# Design review: a minibinder for an Rrf2 family regulator

The target was an Rrf2 family transcriptional regulator from the Bacteroidota/Chlorobiota group, possibly a single domain of it.

Target sequence: MFSKACEYGIKAAIFIATKSYEDKRVSPKEIAEKINSPQAFTAKILQSLVRNDIVSSVKGAYGGFEIQKNRISQVKLAQIVKAIDGDSIYMAAV

Starting binder: MDAMELLEELHHKIMTGEKLSKEEIKEMIEKIREAWKKSGEPSESFDRLLDSIEEVALKIANQ

Computed backbone of the complex, before any changes:
């Protein structure tokens, strides 16, 4: 089954990828607004995606979230689901 | 191809910036829905996910 978190994670990854092709990084606020998800929930999703090496977080004034262009084609939907629901399911089962 | 393989294909096209018309998107989504129905495992979460992906893809096509 696909959680609500997975749905938002897939949407976030698509938005980040679209911007990464434009050589742009996006803030958590921009992502939350684009996918219509609360900021706190979005931050948790992004932490899971970063923890699982699906997206990268870059610090600083021009920082934000990105997916390196050479990696975008390798990001599978199943990876995103595993990164988000694997964490959630694992935590719930403990 | 089953529904998940078709969804991965659509997801890949969206992620890599392949230009899809609104008609192509709707056709691919319908194909995924038909494959899902044939699986015999109805799931509101899959239908919700599919609706969300369609929404994103259509927004991109409108740009």
């Amino acid at each position: 089954m696909f959680s609500k978190a997975c749905e938002y994670g897939i949407k976030a990854a698509i938005f980040i990828a679209t911007k990464s092709y434009e050589d742009k990084r996006v803030s958590p606020k921009e992502i939350a607004e684009k996918i219509n998800s609360p900021q706190a929930f979005t931050a948790k999703i992004l932490q899971s995606l970063v923890r699982n090496d699906i997206v990268s977080s870059v610090k600083g004034a021009y920082g934000g979230f990105e997916i390196q262009k050479n990696r975008i084609s390798q990001v599978k939907l199943a990876q995103i689901v595993k990164a988000i629901d694997g964490d959630s399911i694992y935590m719930a089962a403990v | 191809m089953d529904a998940m393989e078709l969804l991965e294909e659509l997801h890949h096209k969206i992620m890599t910036g392949e230009k899809l018309s609104k008609e192509e998107i709707k056709e691919m989504i319908e194909k995924i829905r038909e494959a899902w129905k044939k699986s015999g495992e109805p799931s509101e979460s899959f239908d919700r996910l599919l609706d969300s992906i369609e929404e994103v893809a259509l927004k991109i096509a409108n740009q």

All structures and outcomes here were computed rather than measured, with each binding verdict resting on a predicted interface.

## 1. M15Q

Binder M15, in helix 1, lay against target A13, I14, A17, I72 and V75. Think of M15Q as a large downgrade to predicted binding. The candidate had no reliable pose and was dropped. Glutamine is close to methionine in size, so the likely problem was burying a polar amide among nonpolar side chains.

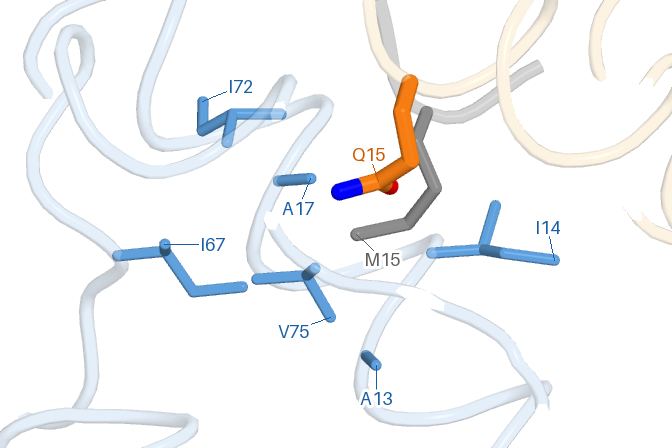
M15Q overlaid on the earlier pose, with the old side chain gray, the new one orange, and target A13, I14, A17, I72 and V75 blue. Throughout, dashed lines are the polar contacts of just the one model drawn; the text counts only contacts that most of the models share.

## 2. T16I

Binder T16, also in helix 1, touched target S73. With T16I in place, the binder was predicted to bind better, and this became the best design so far. Isoleucine touched the same serine, so the contacts did not explain the gain. Its larger nonpolar surface or greater helix propensity may have helped.

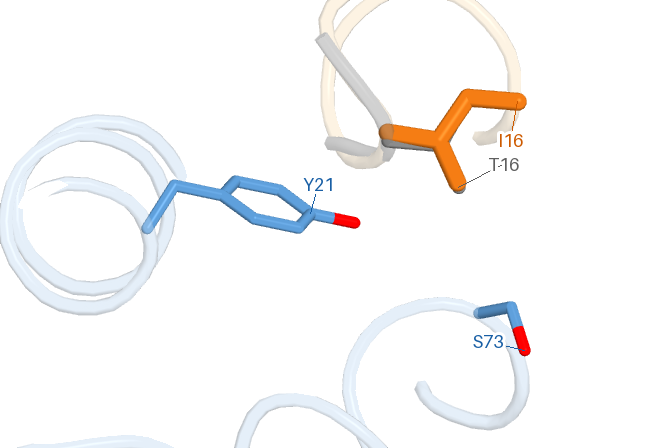
T16I beside target Y21 and S73.

## 3. L7Y + M15A + S45Q

In binder helix 1, L7 touched target L77 and M15 filled the patch around target A13 and V75. In helix 3, S45 met target F2 and hydrogen-bonded to its backbone. L7Y + M15A + S45Q on the target meant a severe predicted impairment, and the edits were discarded. No dependable pose emerged. Alanine would leave the methionine's patch largely empty, but the other edits could also have contributed.

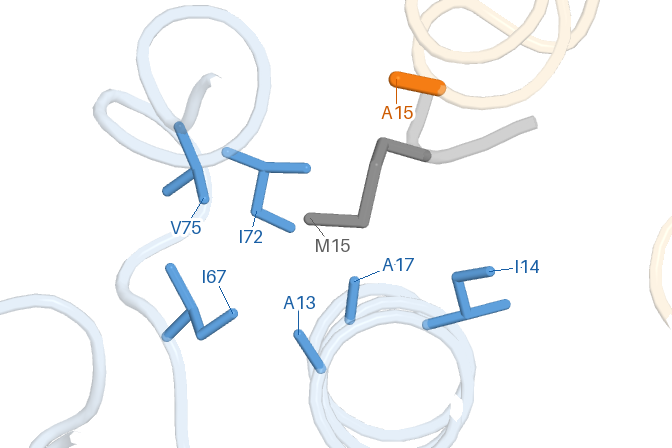
M15A overlaid on the earlier pose, among target A13, I14, A17, I72 and V75.

## 4. M4I + I14V + I53D

Binder M4 and I14, in helix 1, touched target F2 and I14 respectively, while I53 in helix 3 touched target I10. The computed verdict on M4I + I14V + I53D was strongly detrimental, and none was kept. The candidate could not be placed on the target with confidence. A charged aspartate against a hydrophobic residue was the obvious suspect, though it was not tested alone.

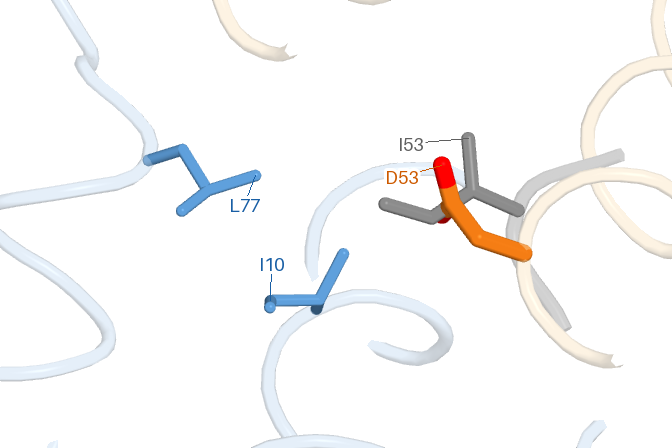
I53D overlaid on the earlier pose, near target I10 and L77.

## 5. E8D

Binder E8, in helix 1, rested on target K76 and L77 and hydrogen-bonded to the backbone of L77 and A78. E8D was a predicted regression from the best design so far and was set aside. Aspartate only grazed target L77, and binder H12 lost a hydrogen bond to the target S73 backbone. The charge was unchanged, so the shorter reach was the likely cause.

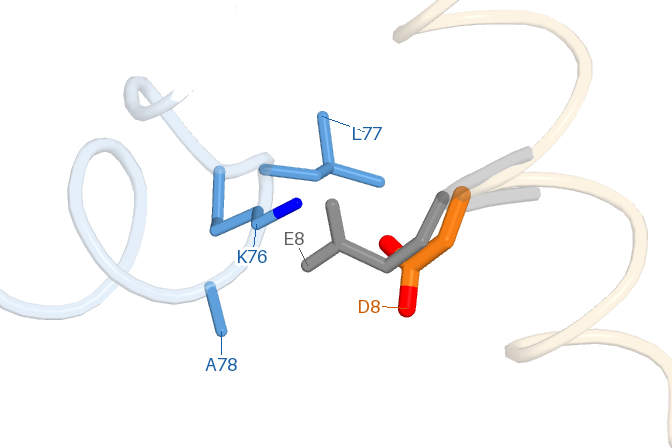
E8D beside target K76, L77 and A78.

## 6. H11F

Binder H11, midway along helix 1, touched target K76 and L77. Think of H11F as an upgrade to predicted binding, and it joined T16I in the best design so far. Phenylalanine kept both contacts and added target I10, I14, V75 and I80. Its nonpolar ring probably suited this hydrophobic pocket better than the smaller, polar imidazole.

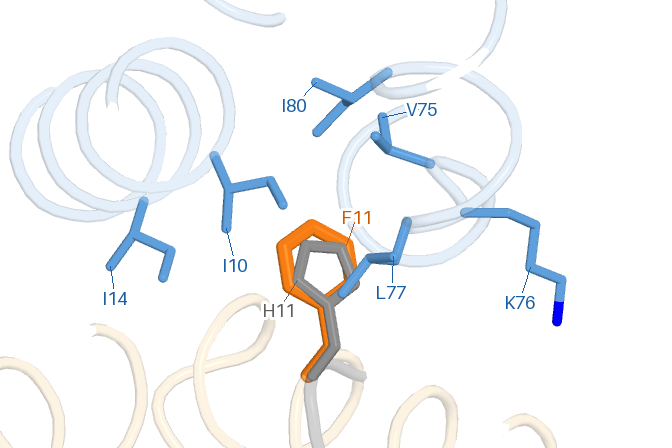
H11F among target I10, I14, V75, K76, L77 and I80.

## 7. E8Q + R48L + V56I

Binder E8 held the backbone of target L77 and A78. In helix 3, R48 formed a salt bridge with target E7, and V56 touched target K11 and I14. With E8Q + R48L + V56I in place, the binder was predicted to bind far worse, so none was retained.

Glutamine kept the hydrogen bond to target L77 but not to A78, leucine merely brushed target E7, and isoleucine kept valine's partners. Binder H12 also lost its bond to target S73. The missing polar interactions probably mattered, but the edits could not be separated.

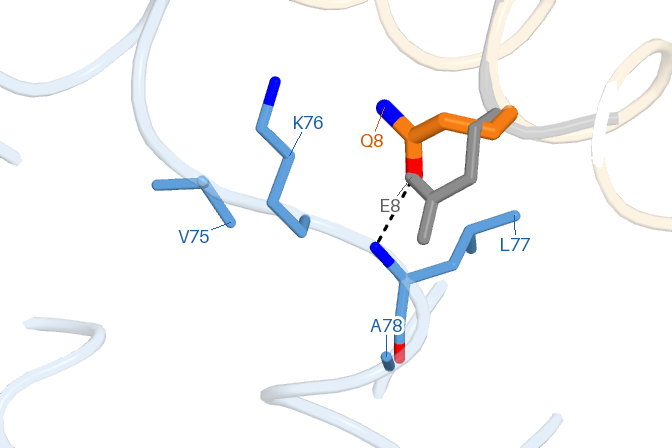
E8Q beside target V75, K76, L77 and A78.

## 8. W36Y

Binder W36, in helix 2, had no consistent contact with the target. W36Y came out as a predicted wash and was not adopted. Tyrosine made no lasting contact either, which probably explained why this design tolerated the exchange of aromatic rings.

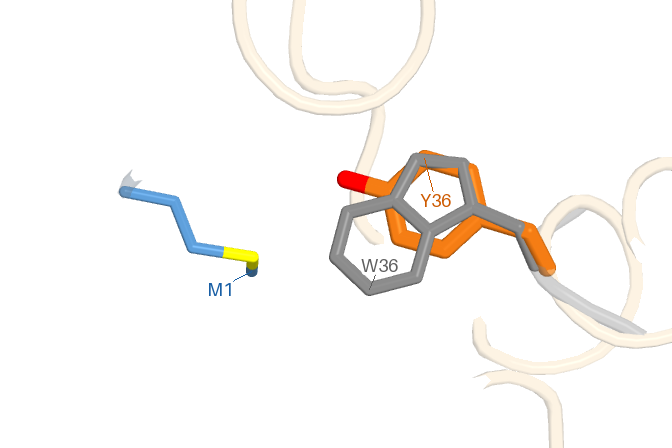
W36Y with target M1.

## 9. L49T

Binder L49, in helix 3, lay against target F2, E7 and I10. The computed verdict on L49T was that it made little difference, and leucine stayed. The smaller threonine touched only target F2. However, binder L7 now reached target F2, and binder R48 bonded to the F2 backbone and packed against target E7. These gains may have offset the losses.

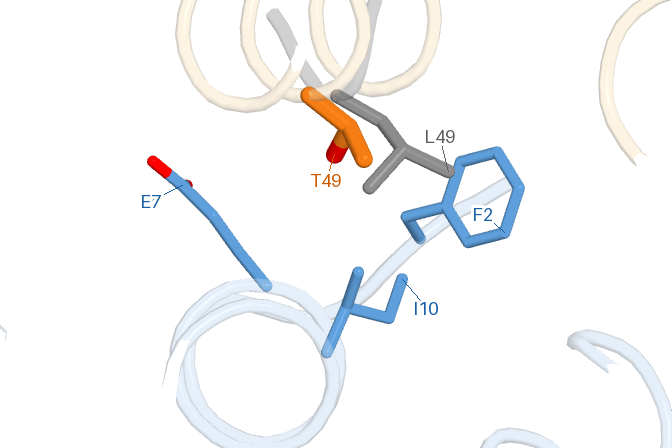
L49T near target F2, E7 and I10.

## 10. D2T + S45K + L49T

Binder D2, in the N-terminal loop, had no regular target partner. S45 touched target F2 and bonded to its backbone, and L49 touched target F2, E7 and I10. D2T + S45K + L49T was a predicted improvement on the best design so far, and all three edits were carried forward.

Binder T2 made no stable contact, while K45 and T49 touched only target F2, without serine's hydrogen bond. The contacts therefore did not account for the gain. Since L49T alone had been neutral, the benefit presumably involved D2T, S45K or an effect of the combination.

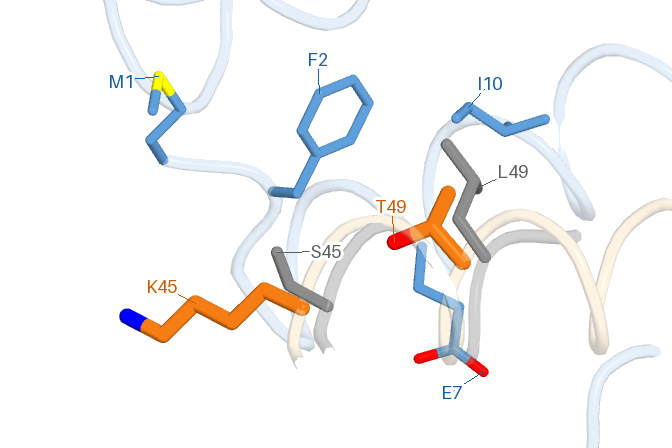
L49T and S45K near target M1, F2, E7 and I10.

## 11. R48K

Binder R48 formed a salt bridge with target E7 and lay against target K4, despite their like charges. Think of R48K as a major downgrade to predicted binding, so arginine stayed. Lysine hardly reached target E7, and binder F46 lost contact with target F2, although binder L7 gained it. Positive charge alone was apparently insufficient, and the salt bridge probably depended on arginine's length and broad guanidinium group.

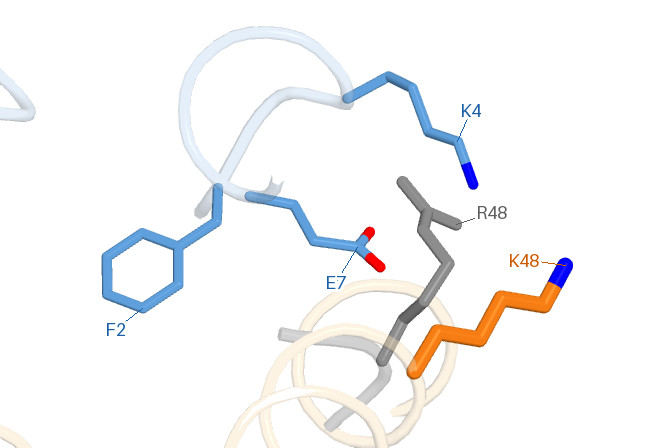
R48K near target F2, K4 and E7.

## 12. E8D

In the updated design, binder E8 still touched target K76 and L77 and bonded to the backbone of L77 and A78. With E8D in place, the binder was predicted to bind much worse, and the edit was rejected. Aspartate kept only the hydrogen bond to target L77. Binder R48 left target K4, while binder L7 picked up target F2. As in candidate 5, the side chain seemed too short to replace glutamate.

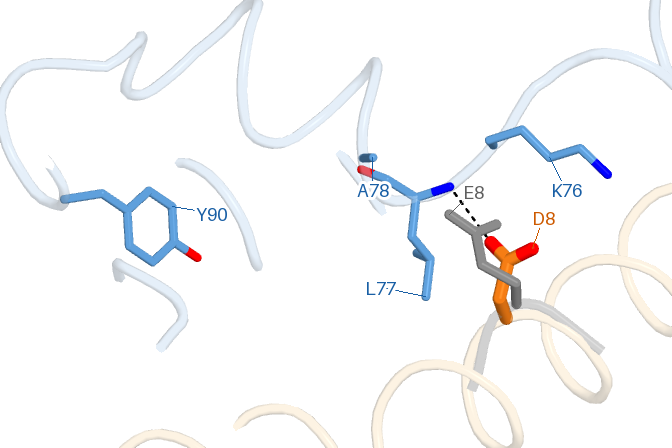
E8D near target K76, L77, A78 and Y90.

## 13. H12F + S52V + E55K

Binder H12, in helix 1, touched target S73 and bonded to its backbone. In helix 3, S52 hydrogen-bonded to target E7, and E55 grazed target K11. H12F + S52V + E55K on the target meant a predicted impairment, and the candidate was dropped.

Phenylalanine touched target I72 and S73, valine touched target F2, E7 and I10, and lysine formed a salt bridge with target E7. Both original hydrogen bonds disappeared and the pose shifted. Binder M15, I16 and R48 gained contacts with target T18, Y21 and F2 respectively, but binder M4, F11 and M15 lost target F2, I10 and A13. The new contacts apparently did not make up for the old.

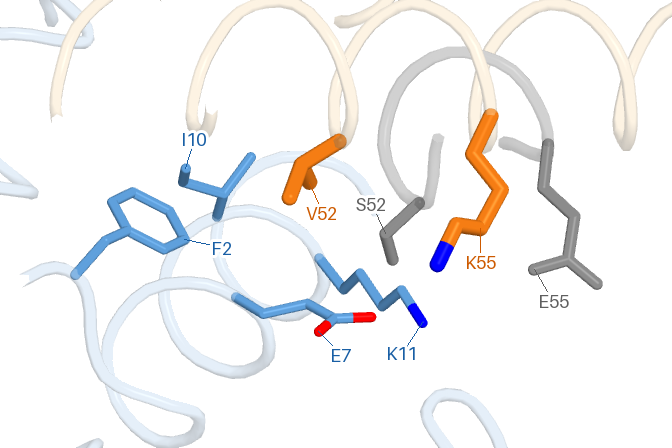
S52V and E55K near target F2, E7, I10 and K11.

## 14. F11H

Binder F11 occupied the pocket formed by target I10, I14, V75, K76, L77 and I80. The computed verdict on F11H was heavily detrimental, and phenylalanine was retained. Histidine touched only target L77, and a new contact between binder R48 and target E7 did not compensate. This reversal of candidate 6 supported the inference that the pocket preferred a nonpolar ring.

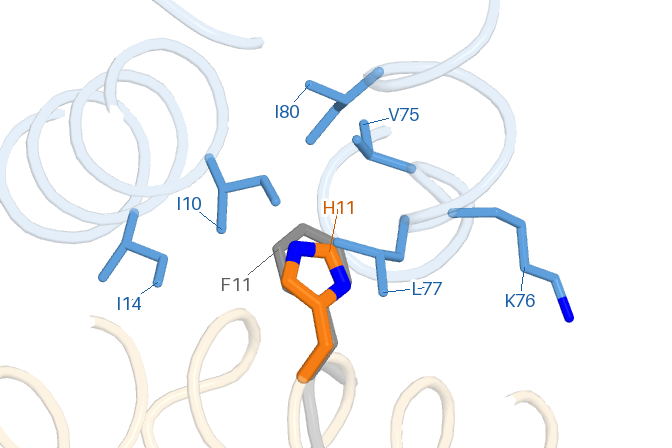
F11H among target I10, I14, V75, K76, L77 and I80.

## 15. E8D + H12F + E41V

Binder E8 bonded to the backbone of target L77 and A78, and H12 to that of target S73. E41, in the loop before helix 3, brushed target A92. E8D + H12F + E41V was a steep predicted regression from the best design so far and was discarded.

Aspartate only skimmed target K76 and L77, phenylalanine touched target S73 without a hydrogen bond, and valine had no consistent partner. Binder F46 and R48 also lost target F2 and K4 respectively. E8D alone had produced a large drop, so this result said little about the other edits.

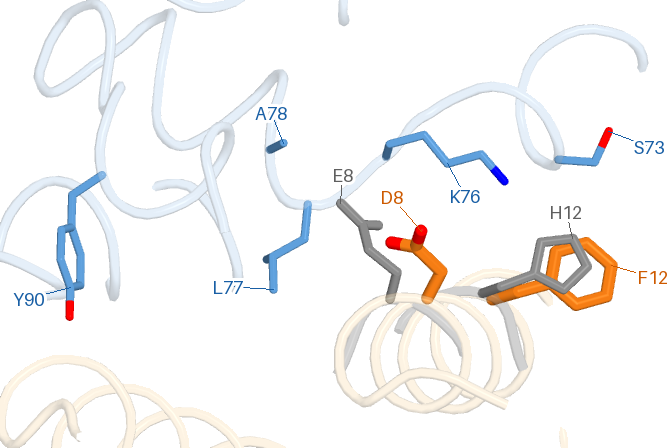
E8D and H12F near target S73, K76, L77 and A78.

## 16. W36Y

Unlike in candidate 8, binder W36 now rested against target A93. Think of W36Y here as a large downgrade to predicted binding, so tryptophan stayed. Tyrosine made no lasting target contact. Binder R48 left target K4 and binder S52 lost its hydrogen bond to target E7, although binder T49 gained contact with E7. The larger ring may have mattered only once it reached the target, perhaps also helping to position helix 3.

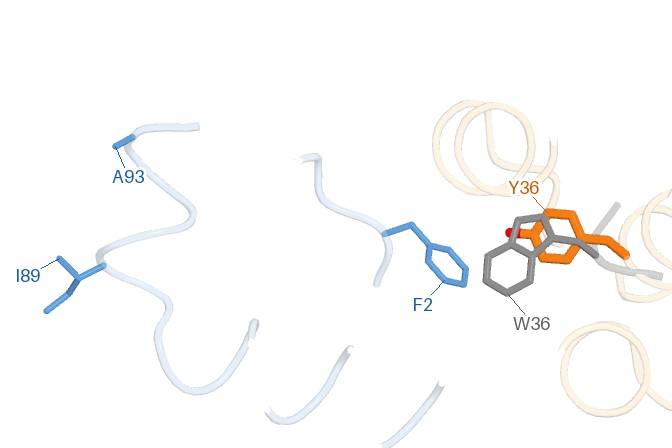
W36Y near target F2, I89 and A93.

## 17. H12F + K13A + P42K

Binder H12 bonded to the target S73 backbone, while neighboring K13 and the loop residue P42 had no regular target partners. With H12F + K13A + P42K in place, the binder was predicted to bind far worse, and none was kept.

Phenylalanine touched target S73 without the hydrogen bond, and the other new residues made no stable contact. Binder K45 gained target V81 and a salt bridge to D85, and binder T49 reached target L77. Meanwhile, binder M4, F11 and M15 lost target F2, I10 and A13. H12F was a shared suspect with candidates 13 and 15, but was never tested alone.

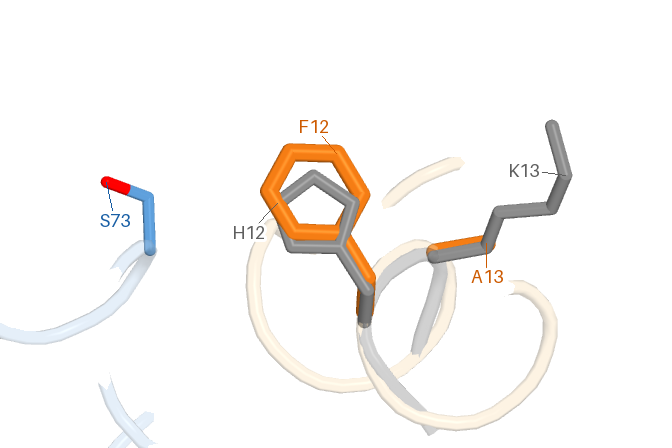
H12F and K13A with target S73.

## The best design and what the target wants

Candidate 10, carrying D2T + H11F + T16I + S45K + L49T, was the best overall. It was predicted to bind far better than the starting design, with a confidently modelled interface.

Final binder: MTAMELLEELFHKIMIGEKLSKEEIKEMIEKIREAWKKSGEPSEKFDRTLDSIEEVALKIANQ

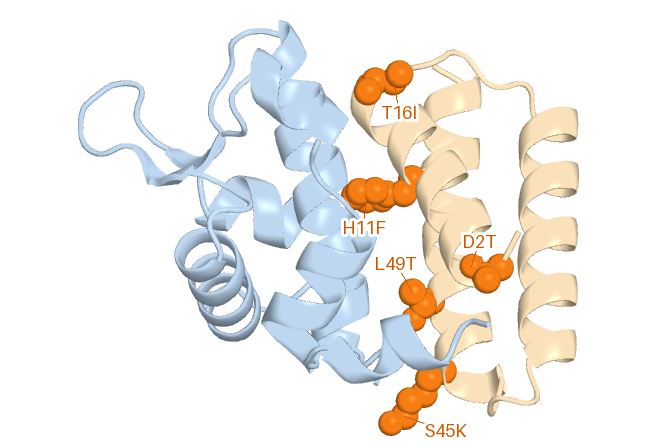
The final complex, with the target pale blue, the binder pale orange, and side chains that differ from the start as orange spheres.

The predictions favored a hydrophobic center on binder helix 1, with F11 in the pocket around target I10, I14, V75, L77 and I80, and M15 against target A13, I14, A17, I72 and V75. Isoleucine was preferred to threonine at binder position 16. Binder M4, L7, I14, F46, I53 and V56 supplied further nonpolar contacts, though none was tested alone.

Around that center, the predictions favored polar side chains with enough reach: binder E8 for the target L77 and A78 backbone, and binder R48 for target E7. Hydrogen bonds from binder H12 to target S73 and binder S52 to target E7 also looked worth keeping, on weaker evidence. Binder position 49 accepted leucine or threonine, while position 36 preferred tryptophan once it touched the target.

The edits to avoid, on these predictions, were those that put polar groups into the hydrophobic center, as M15Q and F11H did, or shortened a polar contact, as E8D and R48K did even with the charge preserved.